Engineer: A cysteine in a loop marks the site on our target, a HIRAN domain-containing protein.

The target sequence is MSQMRTYIVGSVHHKGAREAIADLRTDEVLTLRREPHNQYDRNAVAVYDACGQMLGYIPRQDAPAVAKVLDLKLPAVAKCRAKGTTSVEINWETKQYEQQP

The starting nanobody, numbered sequentially rather than by an antibody scheme, is QVQLQESGGGLVQAGGSLRLSCAASGRTDSILAMGWFRQAPGKEREFVAAINWSRGSTNYADSVKGRFTISRDNAKNTVYLQMNSLKPEDTAVYYCAAVVLTPRAVTDKYWGQGTQVTVSS

Here is the predicted structure of the unmutated complex.
Amino acid sequence: MSQMRTYIVGSVHHKGAREAIADLRTDEVLTLRREPHNQYDRNAVAVYDACGQMLGYIPRQDAPAVAKVLDLKLPAVAKCRAKGTTSVEINWETKQYEQQP
Amino acid sequence: QVQLQESGGGLVQAGGSLRLSCAASGRTDSILAMGWFRQAPGKEREFVAAINWSRGSTNYADSVKGRFTISRDNAKNTVYLQMNSLKPEDTAVYYCAAVVLTPRAVTDKYWGQGTQVTVSS
Repeated sequence: MSQMRTYIVGSVHHKGAREAIADLRTDEVLTLRREPHNQYDRNAVAVYDACGQMLGYIPRQDAPAVAKVLDLKLPAVAKCRAKGTTSVEINWETKQYEQQP
Repeated sequence: QVQLQESGGGLVQAGGSLRLSCAASGRTDSILAMGWFRQAPGKEREFVAAINWSRGSTNYADSVKGRFTISRDNAKNTVYLQMNSLKPEDTAVYYCAAVVLTPRAVTDKYWGQGTQVTVSS
């Protein structure tokens, strides 16, 4: 299992996002969605709650790593790290491929 | 795996009310959200309402806001849709849906078999 701690950015640009983030609970599962054709960032990863409320994006500096995980279809879970915050923990399984010469 | 069983559909006159129920069974500890979709004959399935399983926040289609109320009973793994002020346009098969985190940490959506709601004028 591999892990990244990151956060949600851009919430001010999405209706209801700041209010929804304020209501997040610790360990609440979040949904990550790839936007490979996003005109501002080809690595864009959008963050939603389980009911489809848009919360924002993974920041540009972290997006390439998260996008790679999602594009490889690796099992991954994103969770709110601390109640009412933009703090996110993403855990994913790595393929045991490195031992194959 | 999650199984979903809807109930409460039927025939009602315009202006009337119905309450739908959907009970989840199986691996219910992984439920993240539950909700309702509907499909009228010859049309695509459309979103109606959803509720976040942990914090209880709700989301509604514009066409049902103010008339329909979604609620949950986490102990019974059951979601409810209270439908008031029903219109003939609400006539459809209503499907329960659950968003579930699988053992591989992938979110999947499960569907019930549907329950018919018919609103006569």

Analyst: All structures and effects on binding here are computed, not measured. Each mutant is compared with the reference, the best design so far.

Engineer: What about A105T in the binder's CDR3? The alanine rests against target P75, A76 and V77.

Analyst: It is predicted to be harmless, with no real gain. Threonine keeps only V77, which binder L101 lets go, so those small contacts may matter little here.

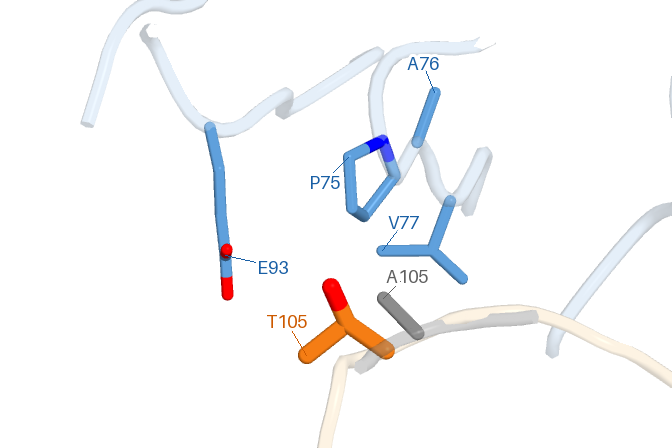
A105T near target P75, A76, V77 and E93, with the old side chain gray, the new one orange and target residues blue. Here and below, any dashes link polar atoms that lie close in one sampled model; the text counts only contacts that most of the models share.

Engineer: And S57D in CDR2, with V99I and V106D in CDR3? The old residues graze target C51, A50 and P75, respectively.

Analyst: The combination is predicted to be harmful, and no reliable pose emerges. Two added acids may be unwelcome, but no single edit can be blamed.

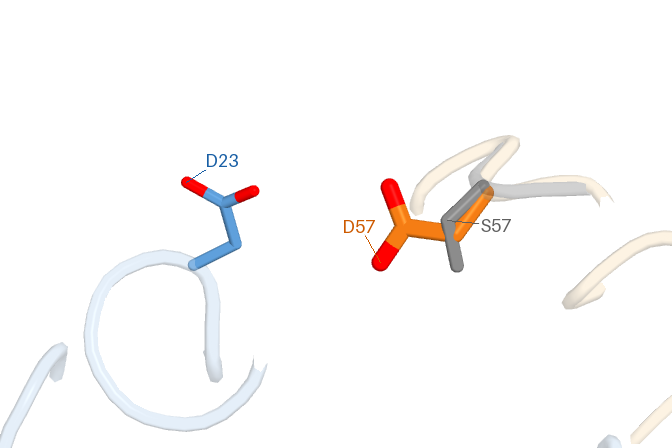
S57D overlaid on the reference pose, near target D23.

Engineer: R55K, in CDR2? The arginine lies against target D23, L24, R25 and E28, with salt bridges to E28 and D49.

Analyst: This edit is predicted to be helpful, so the mutant becomes the reference. Lysine bridges D23 and E28, hydrogen-bonds to the D23 backbone and still contacts R25. Binder S54 loses its bond to R25, but binder S57 bonds to D23, A33 reaches target C51, and framework D62 pairs with target K15. The smaller cation may fit between the acids better, letting the binder settle.

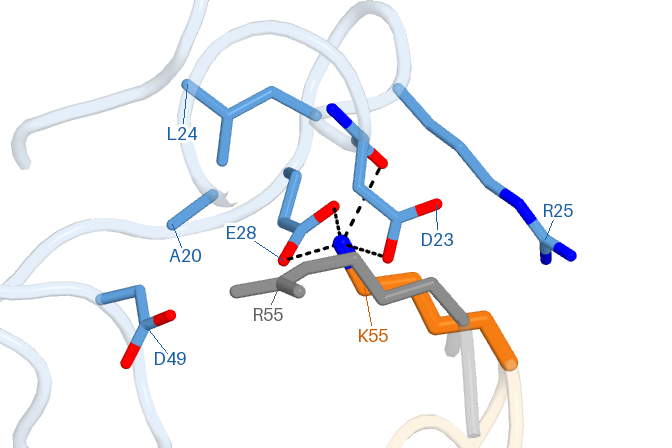
R55K among target D23, R25, E28 and D49.

Engineer: What does A105Y do? The alanine now only brushes target A76.

Analyst: The prediction is neutral, and the reference stays. Tyrosine packs against target V77, apparently too little to matter.

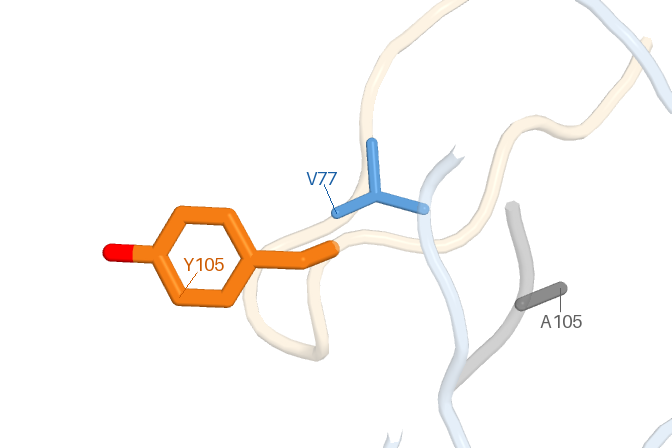
A105Y beside target V77, with the old binder overlaid on the new pose.

Engineer: And P103E, A105Y and T107I together in CDR3? P103 has no lasting contact, A105 brushes target A76, and T107 hydrogen-bonds to target T31.

Analyst: Together they are predicted to be helpful, and all three enter the reference. Y105 spreads across target P75, A76, V77, N91, W92 and E93, with a backbone-to-backbone hydrogen bond to A76. I107 lies on T31 and V77, while E103 makes no stable contact. Binder N59 gains a bond to the target C51 backbone, and L101 leaves target V29. Since tyrosine alone changed little, its companions may help seat it, though their shares cannot be separated.

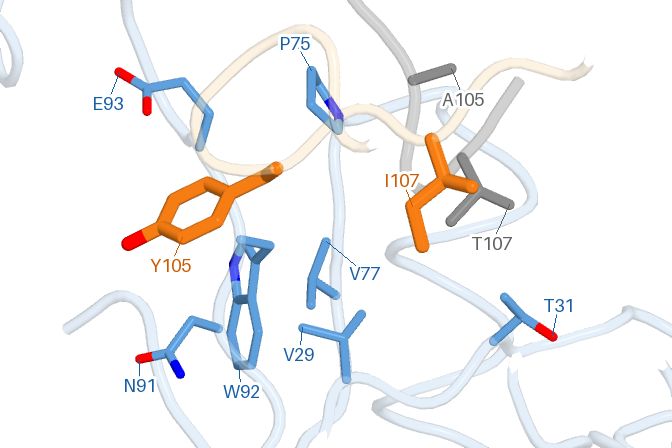
A105Y and T107I near target T31, P75, V77 and W92, with the old binder overlaid on the new pose.

Engineer: How about Y105E, replacing the ring that covers that patch?

Analyst: It is predicted to be very harmful. Glutamate merely skims target A76 and V77, and binder I107 loses V77 too. A charge probably suits this largely nonpolar patch poorly, especially beside target E93.

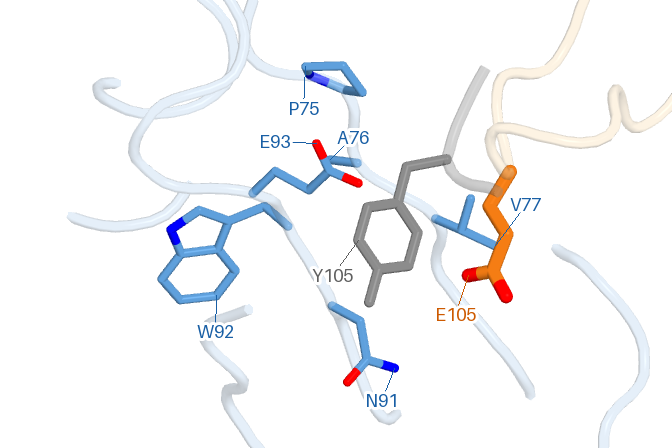
Y105E near target P75, V77, W92 and E93.

Engineer: L101V, also in CDR3? The leucine just reaches target V77.

Analyst: A very harmful edit, by prediction. Valine has no persistent contact, binder Y105 loses target W92 and E93, and N59 loses its bond to C51. The damage seems indirect, perhaps through loop shape.

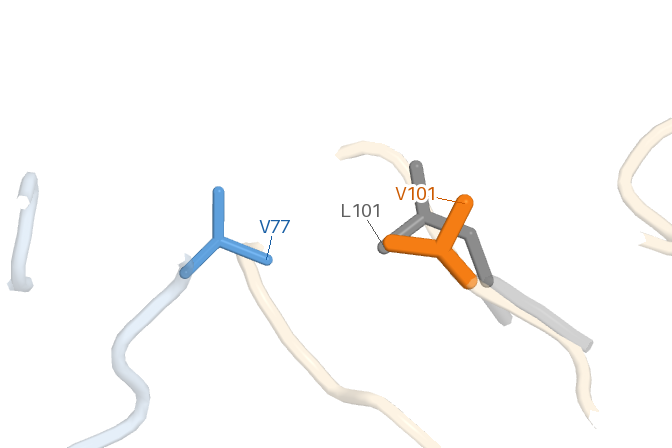
L101V beside target V77.

Engineer: And L101P, replacing that same light touch?

Analyst: That one is predicted to be harmless, though the reference stays. Proline makes no steady contact either, and binder A33 loses target C51. Y105 keeps its patch, but the contacts don't explain why proline allows this and valine doesn't.

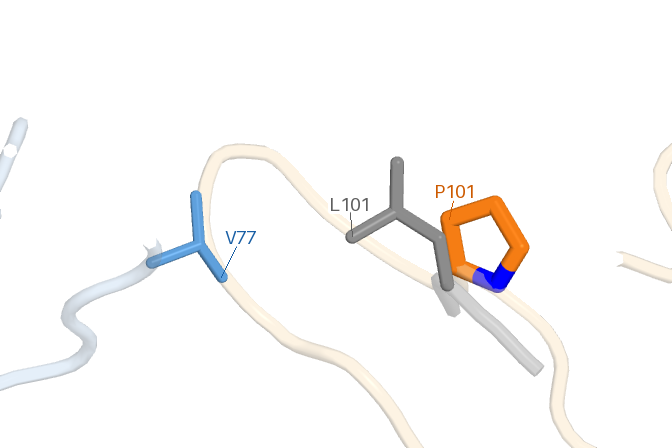
L101P beside target V77.

Engineer: What about binder A50R, in CDR2? The alanine sits against target C51.

Analyst: The prediction makes it highly harmful. Arginine touches C51 and bonds to its backbone, but binder A33 and N59 both lose their hold on that cysteine. The long side chain probably crowds them out.

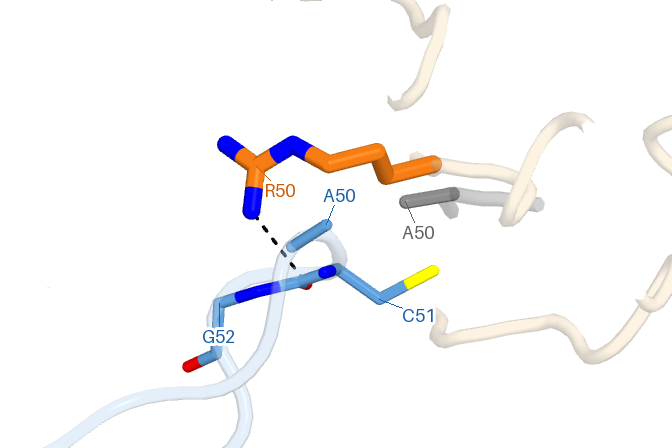
Binder A50R near target A50, C51 and G52.

Engineer: N59S, in CDR2? The asparagine hydrogen-bonds to the target C51 backbone.

Analyst: It is predicted to be harmless and leaves the reference in place. Serine hardly reaches C51, suggesting that the bond is dispensable.

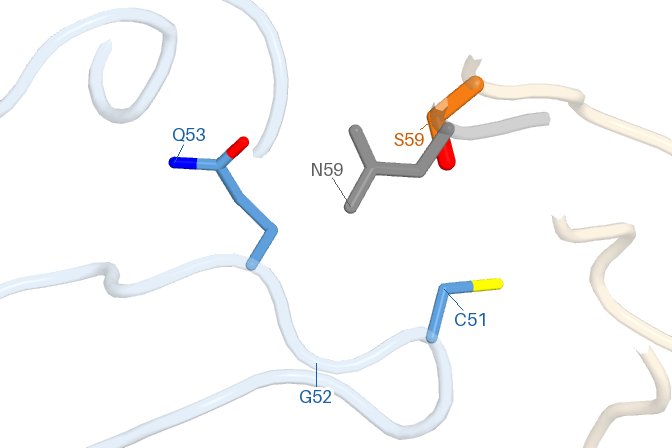
N59S near target C51, G52 and Q53.

Engineer: L32G, in CDR1? The leucine leans on target V29.

Analyst: This is predicted to be severely harmful, leaving no trustworthy pose. Glycine removes the hydrophobic side chain, a likely anchor, and may also loosen the loop.

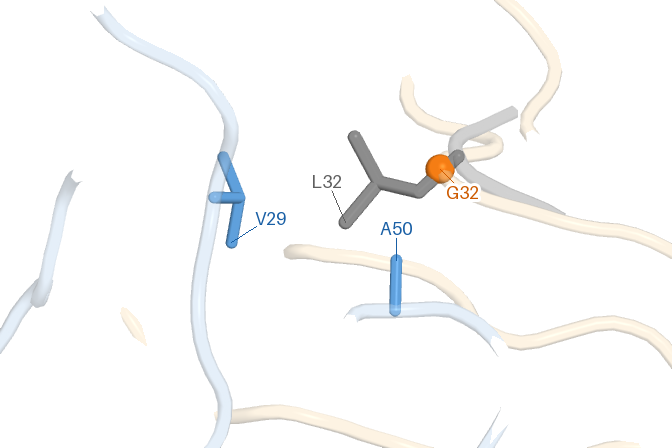
L32G near target V29 and A50.

Engineer: What of I51M, K55G and R104H? Binder I51 and R104 graze target C51 and V77, respectively, while K55 bridges D23 and E28.

Analyst: The set is predicted to be very harmful, and the binder cannot be placed with confidence. Losing the salt bridges is a plausible cause, but the other edits may contribute.

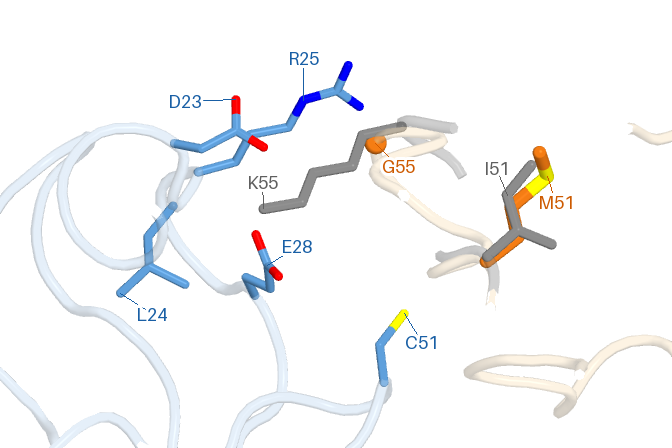
K55G and I51M overlaid on the reference pose, near target D23, E28 and C51.

Engineer: V99A? The valine lightly touches target A50.

Analyst: Predicted binding is essentially unchanged, and the edit is not kept. Alanine retains the faint contact, although binder I107 loses target T31. The valine's extra bulk seems unnecessary.

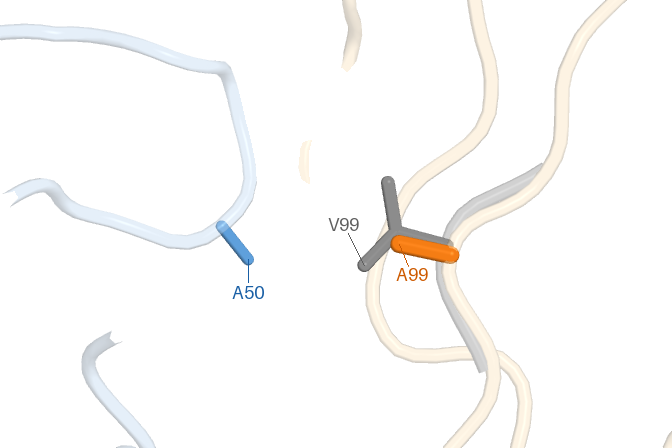
V99A beside target A50.

Engineer: And A50Q, N52D and N59G, all in CDR2? Binder A50 and N59 contact target C51, and N52 hydrogen-bonds to target E28.

Analyst: They are predicted to be strongly harmful together, with no dependable pose. Glutamine may crowd the cysteine and aspartate may repel E28, but neither effect is isolated.

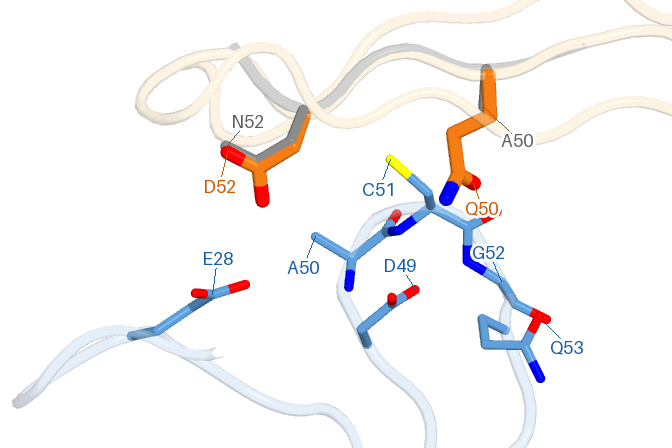
A50Q and N52D overlaid on the reference pose, near target E28, D49 and C51.

Engineer: A33F, Y105W and V106F? In CDR1, A33 meets target A50 and C51. Y105 covers its patch, and V106 rests on target P75.

Analyst: Very harmful is the prediction, and the pose is uncertain. Three larger side chains may overfill the interface, though any one could be responsible.

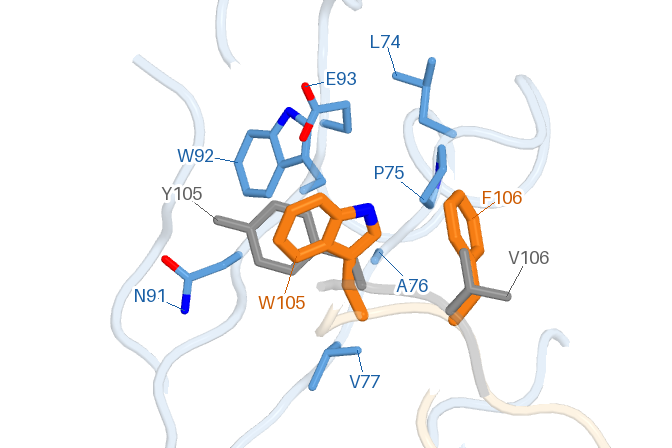
Y105W and V106F overlaid on the reference pose, near target P75, V77 and W92.

Engineer: What about N59L, where the asparagine bonds to the target C51 backbone?

Analyst: It is predicted to be helpful and joins the reference. Leucine gives up the bond and nestles against target C51 and Q53. Since serine loses that bond at no cost, the gain probably comes from added nonpolar packing.

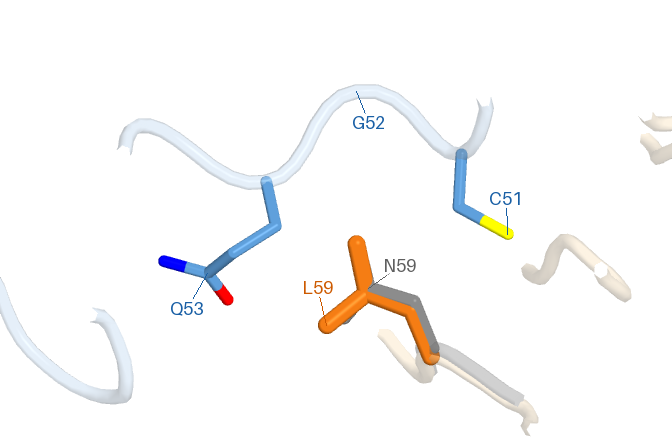
N59L near target C51, G52 and Q53.

Engineer: L32W, A50I and K55D? Binder L32 sits on target V29, binder A50 on C51, and K55 between D23 and E28.

Analyst: This mutant is predicted to be highly harmful to binding and has no convincing pose. An acid between two acids should be repelled, and the bulkier residues may clash, but their effects are entangled.

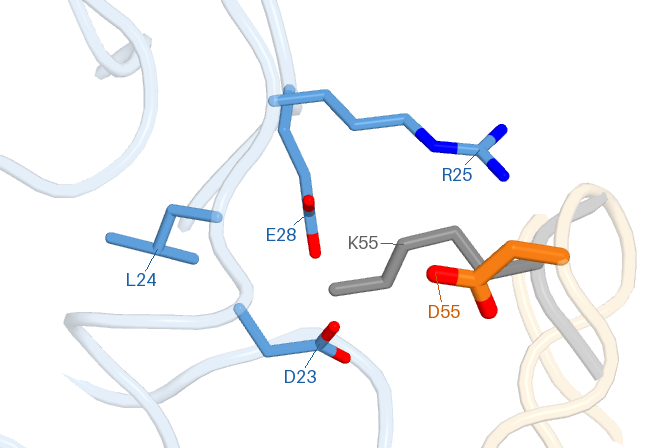
K55D overlaid on the reference pose, near target D23, R25 and E28.

Engineer: L32N, again at the contact with target V29?

Analyst: By prediction, it is very harmful. Asparagine only grazes target V29 and A50. Binder R104 and Y105 lose contacts they have in the reference with target M1, and Y105 loses its backbone bond to A76. Asparagine is near leucine's size, so together with the glycine result this suggests a need for hydrophobic character.

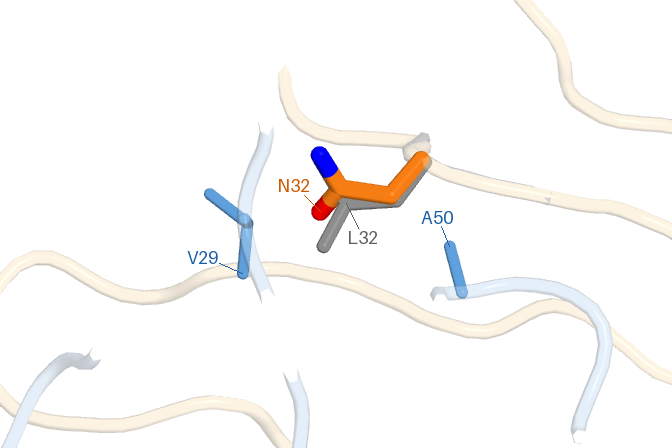
L32N near target V29 and A50.

Engineer: And L101G, R104E and Y105H in CDR3? L101 skims target V29 and V77, R104 touches M1, and Y105 spans M1 and its patch.

Analyst: The trio is predicted to be severely harmful, with no credible pose. A looser loop, a reversed charge and a smaller, more polar ring could each play a part.

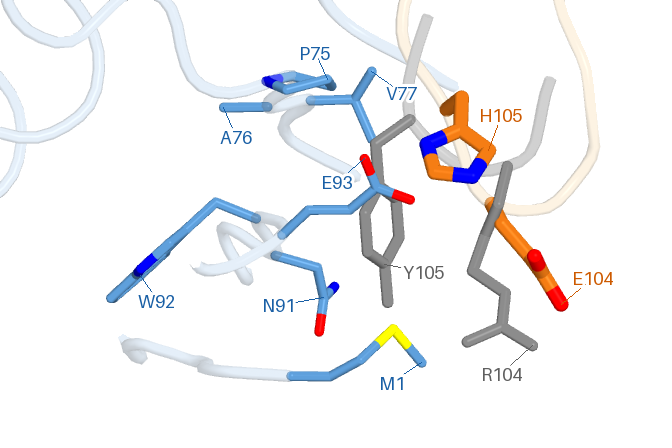
Y105H and R104E overlaid on the reference pose, near target M1, P75, V77 and W92.

Engineer: Which design comes out best overall?

Analyst: The one carrying R55K, N59L, P103E, A105Y and T107I. It is predicted to bind far better than the start, with a confidently modelled interface.

Its sequence is QVQLQESGGGLVQAGGSLRLSCAASGRTDSILAMGWFRQAPGKEREFVAAINWSKGSTLYADSVKGRFTISRDNAKNTVYLQMNSLKPEDTAVYYCAAVVLTERYVIDKYWGQGTQVTVSS

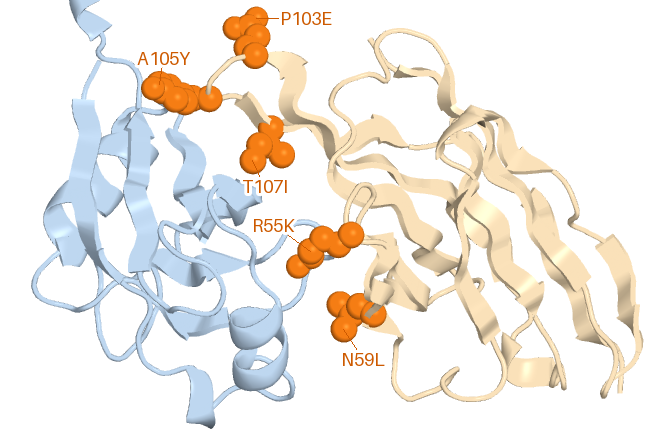
The final complex, with the target pale blue, the binder pale orange and side chains that differ from the start as orange spheres.

Engineer: So what does this target want from a binder?

Analyst: The predictions favor lysine at binder position 55, between target D23 and E28, and leucine at 32, against target V29. Around target C51, they favor small residues at 33 and 50, with leucine at 59. In CDR3, they favor tyrosine at 105 over the patch around target V77 and W92, accompanied by E103 and by I107, which covers target V29, T31 and V77. Framework D62 adds a salt bridge to target K15, though binder K65 puts a like charge nearby.

They disfavor glycine or asparagine at 32, arginine at 50, valine at 101 and glutamate at 105. On the weaker evidence of combined edits, they also argue against removing the positive charge at 55 or enlarging several contact residues at once.